# Binding the HicB antitoxin with an antibody Fv

A tyrosine sits near the end of a helix in our target, a bacterial HicB family antitoxin from a type II toxin-antitoxin system. Methionines and acidic residues share that helix, and a short strand lies nearby.

Target sequence: MIAKVPLILDPQPEGGYTVTSPLLRGLVTEGDTIAEALHNAQDAFQAMVEMHEYLDEPLPPELFIKHSDGEPLKAEILAPVTLPVPVS

Starting antibody: VH: EVQLVESGGGLIQPGGSLRLSCSASEFTLSDYHMTWVRQAPGKGLEWVSIITTGGKTKYADSVKGRFSISRDDSRNTLYLQMNSLRAEDTAVYYCARVDFYVANSKISAAIDIWGQGTMVTVSS VL: QSALTQPPSASGSPGQSVTISCTGTRSDVGDRYYVSWYQQHPGKAPKLIISEDSKRPSGVPARFSGSKSGNRASLTVSGLQTEDEADYYCSSPDFGPDVVVFGTGTKVTVL

Modelled complex:
Amino acid sequence: MIAKVPLILDPQPEGGYTVTSPLLRGLVTEGDTIAEALHNAQDAFQAMVEMHEYLDEPLPPELFIKHSDGEPLKAEILAPVTLPVPVS
Amino acid sequence: EVQLVESGGGLIQPGGSLRLSCSASEFTLSDYHMTWVRQAPGKGLEWVSIITTGGKTKYADSVKGRFSISRDDSRNTLYLQMNSLRAEDTAVYYCARVDFYVANSKISAAIDIWGQGTMVTVSS
Amino acid sequence: QSALTQPPSASGSPGQSVTISCTGTRSDVGDRYYVSWYQQHPGKAPKLIISEDSKRPSGVPARFSGSKSGNRASLTVSGLQTEDEADYYCSSPDFGPDVVVFGTGTKVTVL
């Protein structure tokens, strides 16, 4: 079973990001880079799954995607781009 | 002002029943997990029961089968029905709001709003 | 029953610091759960003073601080004032028989 969790990465004044989810009010984490923030969001989501399971509160069903074993998954990345300095 | 006000406490004999009420002001009860916490005279805090935003209920082993938590969303009121009361149920009962959430992969339960409490005395 | 142990009492003179420990018997306290702290004056309801081990809610004086290392949380009251005389409880989630557990409580006395 695979979940697609919408996230909001808010840049912090000192650098890095605070991460929340519009579908999961109780999920809050952070990271110094986009990659770290997304990794920490996966860990936070697993804690949300455990909390919801204990409280008998189902997660929103729209989080879960239909996927058959062996079928390709579509994915996207958020990647910073650094342009090369022109040679003069 | 955000507040919780309990009522319905009193003196009751063992084996009796009592219903506590808790009215919420300036927030919607059903948007939050709500809990009852009790404190016997001169003793510490003891969790009693919770009702989740989805209406699921859980109870401490000491009250399971005797107490029932519920809410009336139209009256913005939480209830605790207490049956088969025992002397050890003598306590101040607090209605409280719980914020359950995840931060940095750890689970928090913060009880941010407490009522003033209502006293239940179970004595023959 | 509570799985969080606190000393029954602690004391200090005005202006000094008092530290209260809160020790869990299960390793989950350090790894999975945040600790919250509550202050309770006689005859009053408890009040949340620390969440997420060390976070102060709005309106809580900066002389209250919290920390956690391993399975042990600590509340420190620095610059002790007479109004800090109260009972203090730690708390955490406990995904066992109780949903939330409270510590055994510590009475702080200002000498």

Nothing here is measured: every structure and every verdict on binding comes from computation. Numbering runs sequentially along each chain. Antibody residues are called heavy or light, and each variant is compared with the template, the leading design at that point.

At the outset, heavy CDR-H3 reaches from target Val28 to Met51, and heavy CDR-H2 meets target Tyr54 through Glu57. Light CDR-L3 rests against target Tyr54, while light Arg32 pairs with target Glu50.

1. Does the heavy p.Lys58Arg/p.Phe100Met variant lose affinity for the target? No, predicted affinity is preserved. Heavy Arg58 keeps the hydrogen bond to the backbone of target Tyr54 but gives up target Leu55 and the salt bridge to Asp56. Heavy Lys56 takes over that bridge, which may explain the even result. Heavy Met100 meets target Met51, as the phenylalanine does. The template stays.

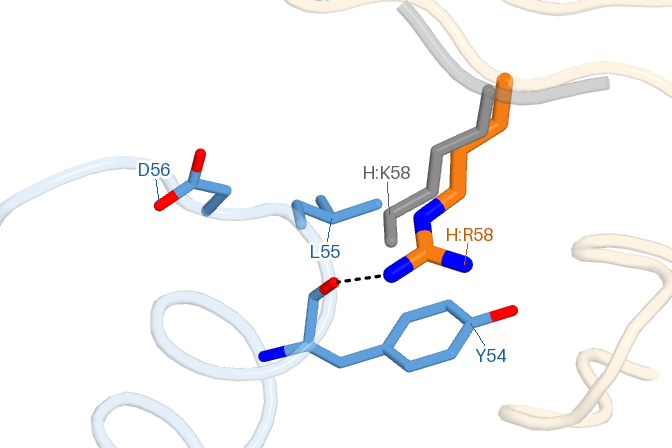
Heavy p.Lys58Arg by target Tyr54, Leu55 and Asp56, with the old side chain gray, the new one orange and target residues blue. Dashes in these pictures mark polar contacts in a single prediction; the text goes by what most predictions agree on, which may be fewer bonds.

2. Does heavy p.Phe100Met with light p.Asp98Gly/p.Val99Pro cost us anything in binding? No, it brings a large predicted gain. Heavy Met100 now spans target Met51, Tyr54 and Leu55, and heavy His33 joins it at Leu55. Light Pro99 keeps the valine's contact with target Tyr54, which light residue 98 only grazes in either form. Hydrogen bonds to target Glu57 disappear. Fuller hydrophobic packing and one less negative charge near an acidic surface plausibly outweigh that loss. All three changes enter the template.

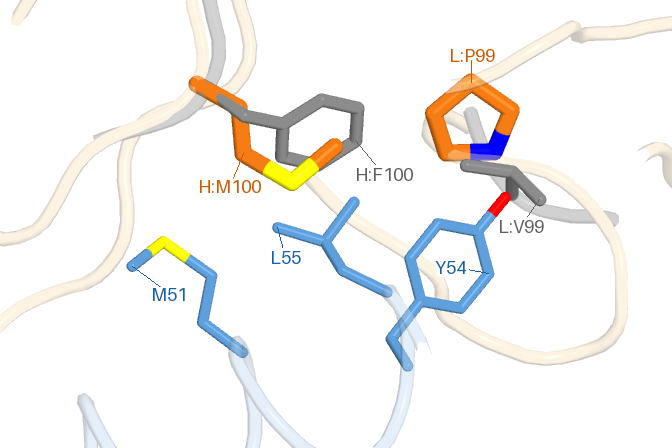
Heavy p.Phe100Met and light p.Val99Pro by target Met51, Tyr54 and Leu55, with the old binder laid onto the new pose.

3. Which way does binding move with heavy p.Met100Phe and light p.Gly98Asp? Sharply downward, in the prediction. Heavy Phe100 reaches only target Leu55, losing Met51 and Tyr54, while light Asp98 remains at the fringe of target Tyr54. New backbone hydrogen bonds elsewhere do not compensate. Light Pro99 is still present, so it appears insufficient by itself. We keep the template.

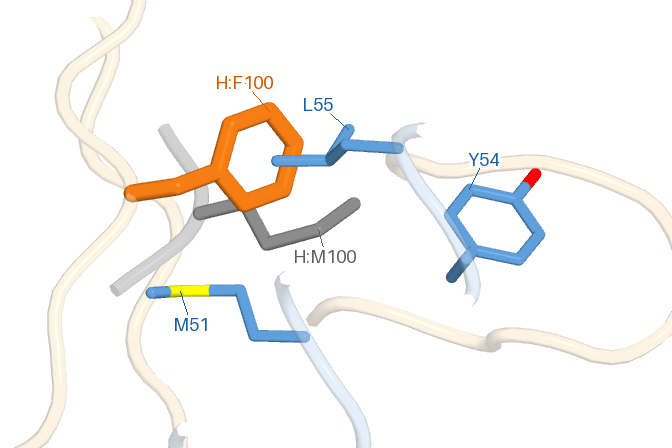
Heavy p.Met100Phe by target Met51, Tyr54 and Leu55.

4. Would heavy p.Asn104Tyr/p.Ser105Thr hurt how this antibody sticks? No, it is predicted to help. Where heavy Asn104 only skims the target, Tyr104 lies along target Thr29 and Glu30, hydrogen-bonds to Asn40 and pairs backbones with Val28. Heavy Thr105 rests against target Asn40 and Asp43, without the serine's hydrogen bond or its contact with Ala44. A broad ring with a polar tip seems suited to this strand, though the changes share the credit. Both enter the template.

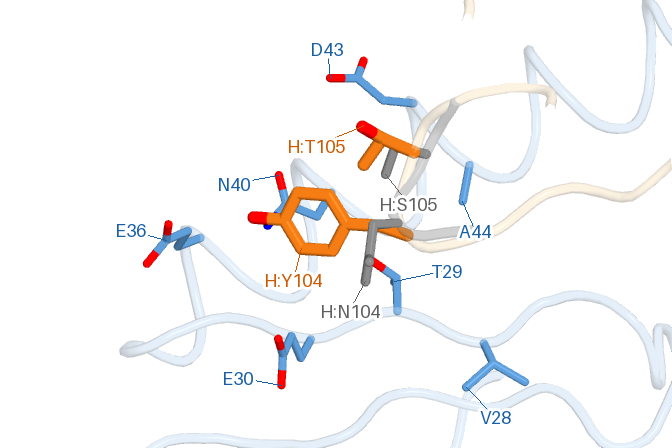
Heavy p.Asn104Tyr/p.Ser105Thr among target Val28, Thr29, Glu30, Asn40 and Asp43.

5. Does the heavy p.Lys56Arg/p.Lys58Arg variant lose affinity? No, computed affinity is about the same. Heavy Arg58 repeats the lysine's contacts with target Tyr54. Heavy Arg56 still touches target Asp56 but loses the salt bridge, suggesting that this particular pairing is dispensable, at least while the positive charges remain. The template stands.

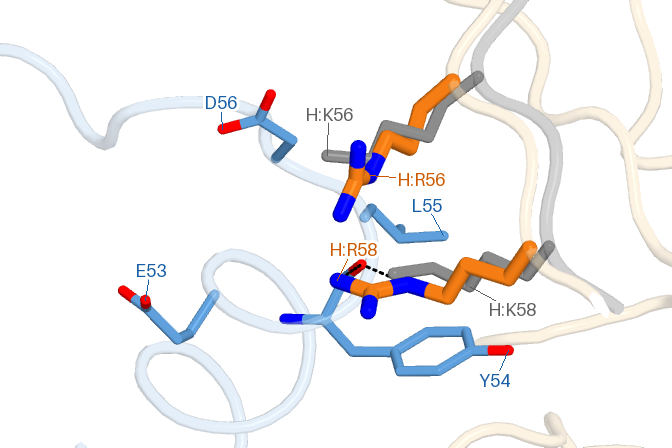
Heavy p.Lys56Arg/p.Lys58Arg by target Tyr54, Leu55 and Asp56.

6. Does heavy p.Tyr101Gly/p.Val102Leu with light p.Pro99Met cost us binding? Yes, the predicted loss is large. Heavy Val102 fits against target Ala47, Met48 and Met51, whereas the longer leucine reaches only Ala44. Light Met99 slips back from target Tyr54, and light Pro97 loses its hydrogen bond there. Heavy residue 101 has little contact either way, but adding glycine and removing proline may loosen both loops. The variant is dropped.

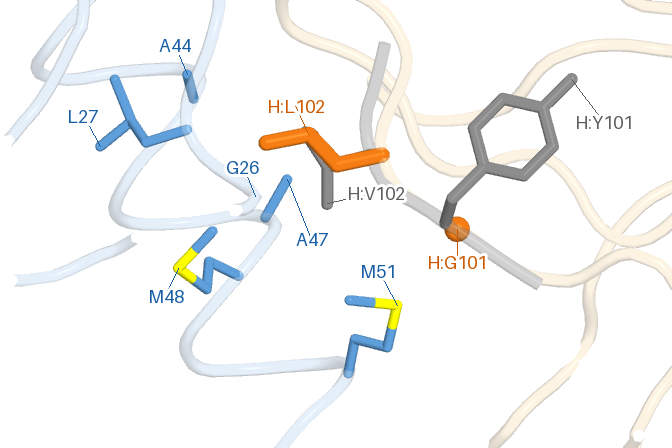
Heavy p.Tyr101Gly/p.Val102Leu near target Ala44, Ala47, Met48 and Met51.

7. In which direction do heavy p.Tyr104Phe and light p.Tyr33Pro/p.Phe95Met take binding? Steeply downward, by the computation. Heavy Phe104 keeps the strand contacts but has no hydroxyl for target Asn40. Light Pro33 abandons target Glu50, which the tyrosine both covers and hydrogen-bonds. Light Met95 also leaves target Glu50, touching Met51 and Tyr54 instead. Stripping partners from that glutamate is a plausible cause, though not an isolated one. The template remains.

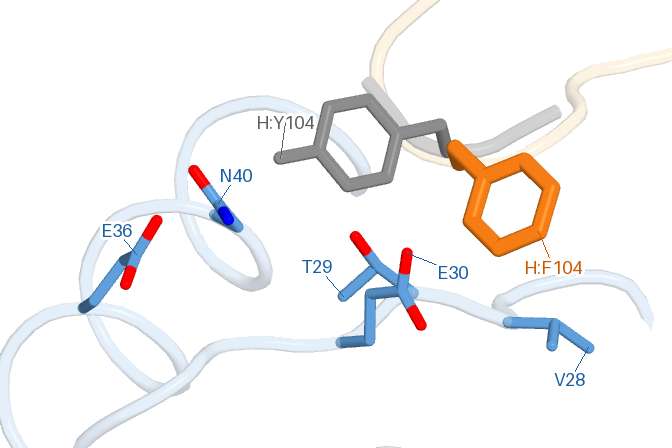
Heavy p.Tyr104Phe by target Val28, Thr29, Glu30 and Asn40.

8. Would light p.Arg32Leu/p.Phe95Ala hurt binding? Yes, it is predicted to hurt badly. Light Leu32 cannot form the arginine's salt bridge with target Glu50, and light Ala95 is too short to reach target Glu50 or Tyr54. Light Pro99 also loses its hold on target Tyr54, hinting that the phenylalanine helps seat its loop. We carry neither change forward.

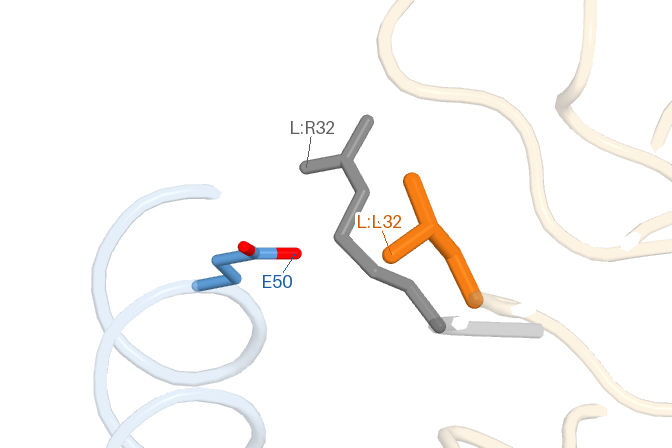
Light p.Arg32Leu by target Glu50.

9. Is affinity lost with heavy p.Gly54Ala/p.Tyr104Ala and light p.Phe95Ile? Yes, predicted affinity falls a long way. Heavy Ala104 keeps the backbone bond to target Val28 but none of the tyrosine's contacts with Thr29, Glu30 or Asn40. Light Ile95 merely brushes target Glu50 and Tyr54, and heavy residue 54 stays marginal at target Glu57. Removing a ring at each end of the site probably leaves too much uncovered. The template is retained.

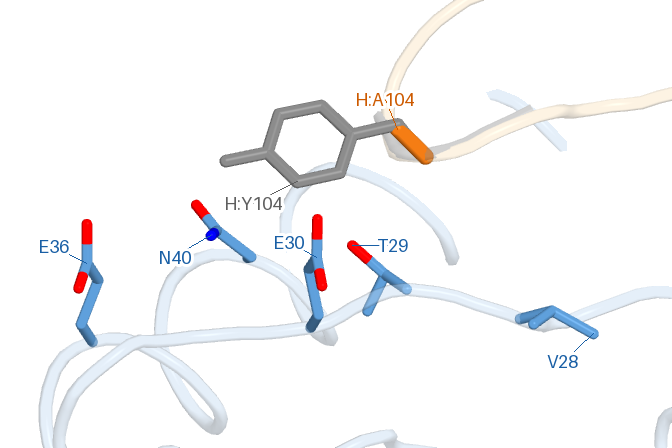
Heavy p.Tyr104Ala by target Val28, Thr29, Glu30 and Asn40.

10. Do we pay for heavy p.Thr105Val/p.Ile107Tyr in binding? Yes, the modelled cost is large. Heavy Val105 keeps target Asn40 and Asp43 and adds Ala44. Heavy Tyr107 keeps the isoleucine's contacts with target Ala47, Glu50 and Met51, adding a hydrogen bond to Glu50, although light Tyr33 stops packing there. These contacts do not explain so big a drop; crowding, or a greasy valine beside polar residues, is only a guess. The template stays.

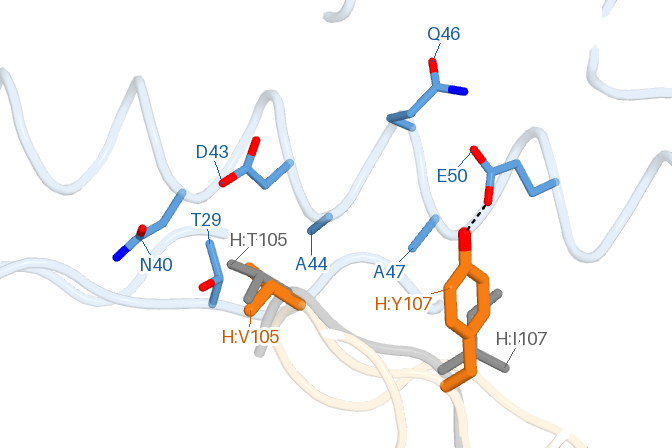
Heavy p.Thr105Val/p.Ile107Tyr along target Asn40, Asp43, Ala44, Ala47 and Glu50.

11. Where does binding go with heavy p.Tyr104Arg/p.Ile107Gly and light p.Phe95Thr? Far downward, in the prediction. The complex cannot be placed reliably, so we have no new contacts to read. The replaced side chains cover the target's strand, its helix around Met51, and Tyr54; losing all that packing together is presumably too much. None of the changes is kept.

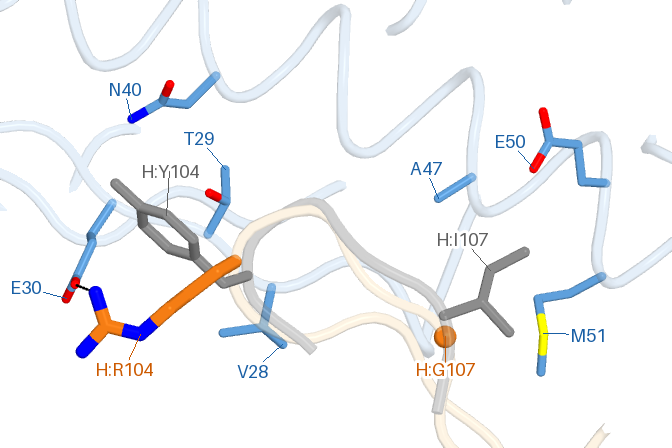
Heavy p.Tyr104Arg/p.Ile107Gly with target Thr29, Glu30, Asn40, Ala47, Glu50 and Met51.

12. Would heavy p.Met100Leu/p.Thr105Ser with light p.Gly98Asp weaken the grip? Yes, it is expected to weaken it greatly. Heavy Leu100 holds target Met51 and Leu55 but misses Tyr54, perhaps lacking methionine's flexible reach. Heavy Ser105 regains a hydrogen bond to the backbone of target Asn40. Light Asp98 hardly contacts the target, yet it returns negative charge to an acidic neighborhood, as in variant 3. We keep the template.

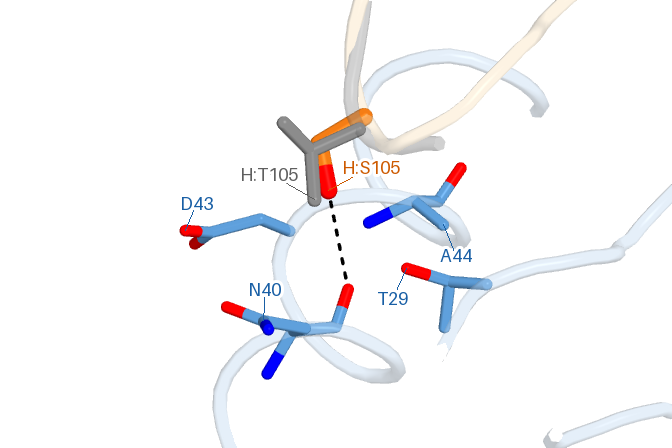
Heavy p.Thr105Ser by target Asn40, Asp43 and Ala44.

13. Does the variant with heavy p.Tyr104Phe and light p.Phe95Ile/p.Gly98Ser lose affinity? Yes, a great deal of predicted affinity. Heavy Phe104 stays against target Thr29 and Glu30 but bonds to neither Val28 nor Asn40. Light Ile95 again falls short of target Glu50 and Tyr54, and light Tyr33 loses its bond to Glu50. A new backbone bond from light Ser98 to target Tyr54 apparently cannot make up the difference. The template stands.

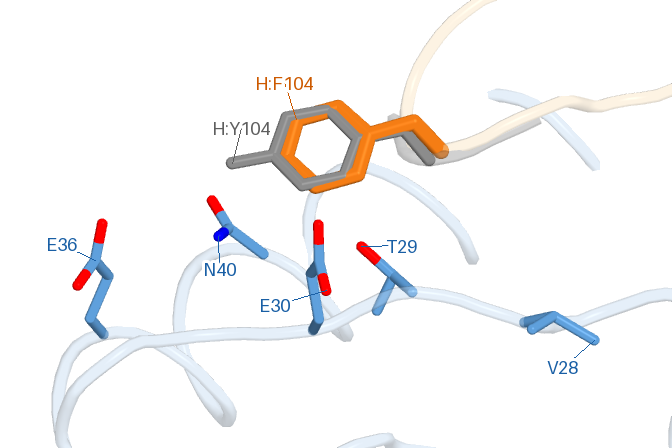
Heavy p.Tyr104Phe near target Val28, Thr29, Glu30 and Asn40.

14. Does heavy p.Ile50Leu/p.Tyr104Asn with light p.Phe95Trp cost us anything? No, predicted binding holds. Light Trp95 covers target Glu50 and Tyr54 as the phenylalanine does, and adds a hydrogen bond to Glu50. Heavy Leu50 closes in on target Tyr54. Heavy Asn104 gives up the ring's contacts but keeps the backbone bond to target Val28 and bonds to Thr29. Gains may be offsetting a loss here. Without an improvement, the template stays.

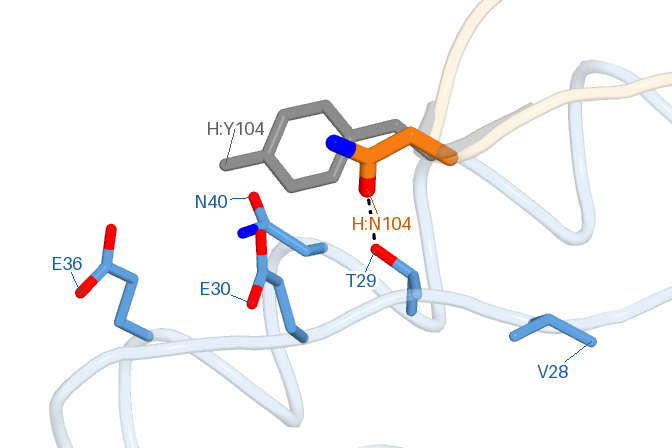
Heavy p.Tyr104Asn by target Val28, Thr29, Glu30 and Asn40.

15. Which way does light p.Arg32Tyr/p.Gly98Pro shift binding? Strongly downward, as modelled. Light Tyr32 makes no lasting contact, so the salt bridge to target Glu50 goes, as in variant 8. Light Pro98 is as peripheral to target Tyr54 as the glycine, though it may constrain the loop. The lost charge pair is the visible suspect, but the changes are not separated. Neither is kept.

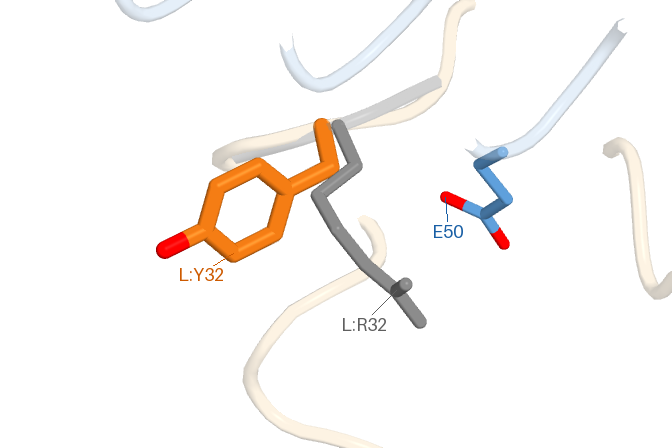
Light p.Arg32Tyr by target Glu50.

16. Would light p.Tyr33Gly/p.Pro97Tyr/p.Gly98Ala hurt the interaction? Yes, it is predicted to do substantial harm. All three positions lose steady contact, removing light Tyr33's bond to target Glu50 and light Pro97's backbone bond to target Tyr54. Heavy Met100 also leaves target Tyr54. Extra contacts from light Arg32 and Phe95 do not compensate, suggesting that the arrangement around both target residues matters. The template remains.

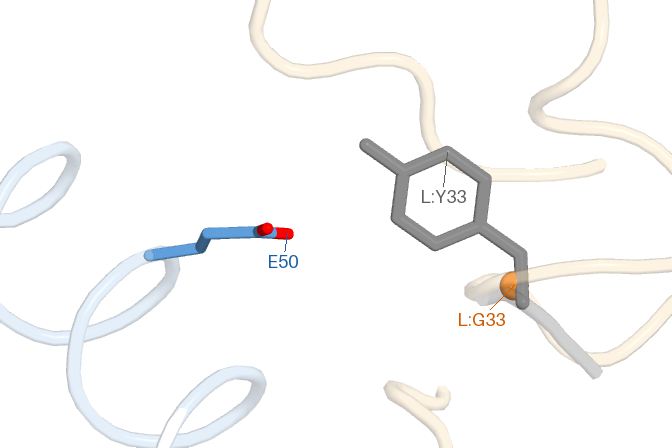
Light p.Tyr33Gly by target Glu50.

The best design overall is variant 4, carrying heavy p.Phe100Met/p.Asn104Tyr/p.Ser105Thr and light p.Asp98Gly/p.Val99Pro. It is predicted to bind far better than the starting antibody, with a confidently modelled interface.

Final antibody: VH: EVQLVESGGGLIQPGGSLRLSCSASEFTLSDYHMTWVRQAPGKGLEWVSIITTGGKTKYADSVKGRFSISRDDSRNTLYLQMNSLRAEDTAVYYCARVDMYVAYTKISAAIDIWGQGTMVTVSS VL: QSALTQPPSASGSPGQSVTISCTGTRSDVGDRYYVSWYQQHPGKAPKLIISEDSKRPSGVPARFSGSKSGNRASLTVSGLQTEDEADYYCSSPDFGPGPVVFGTGTKVTVL

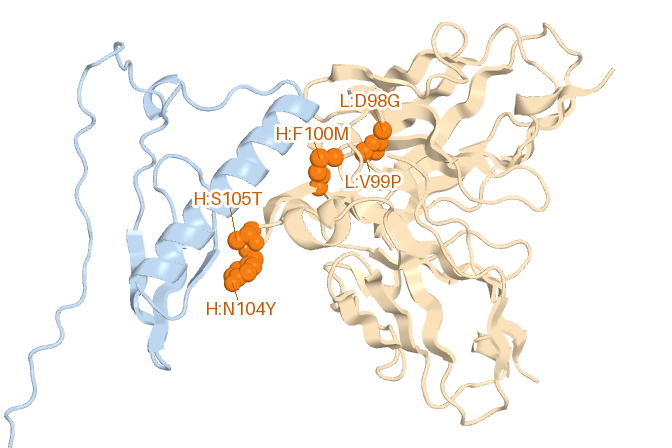
The whole final complex, with the target pale blue, the antibody pale orange and the changed side chains as orange spheres.

So what does this target want? Since every variant combines changes, the preferences at single positions are inferences.

Around target Met51, Tyr54 and Leu55, the predictions favor close hydrophobic packing: flexible methionine at heavy 100, an aromatic ring at light 95, and a Pro-Gly-Pro loop at light 97 to 99. Along the helix near target Ala47, they favor aliphatic heavy Val102 and Ile107. At target Glu50, they favor a positive charge and a hydrogen-bond donor, supplied by light Arg32 and Tyr33. By the target's strand and Asn40, they favor tyrosine at heavy 104 beside a small polar Thr105, though asparagine at 104 is tolerated alongside other changes. Lysine or arginine serves at heavy 56 and 58.

The predictions disfavor designs that remove the ring at light 95, strip partners from target Glu50, replace light Gly98, or enlarge heavy 102 or 107. An added hydrogen bond is no guarantee of a better design.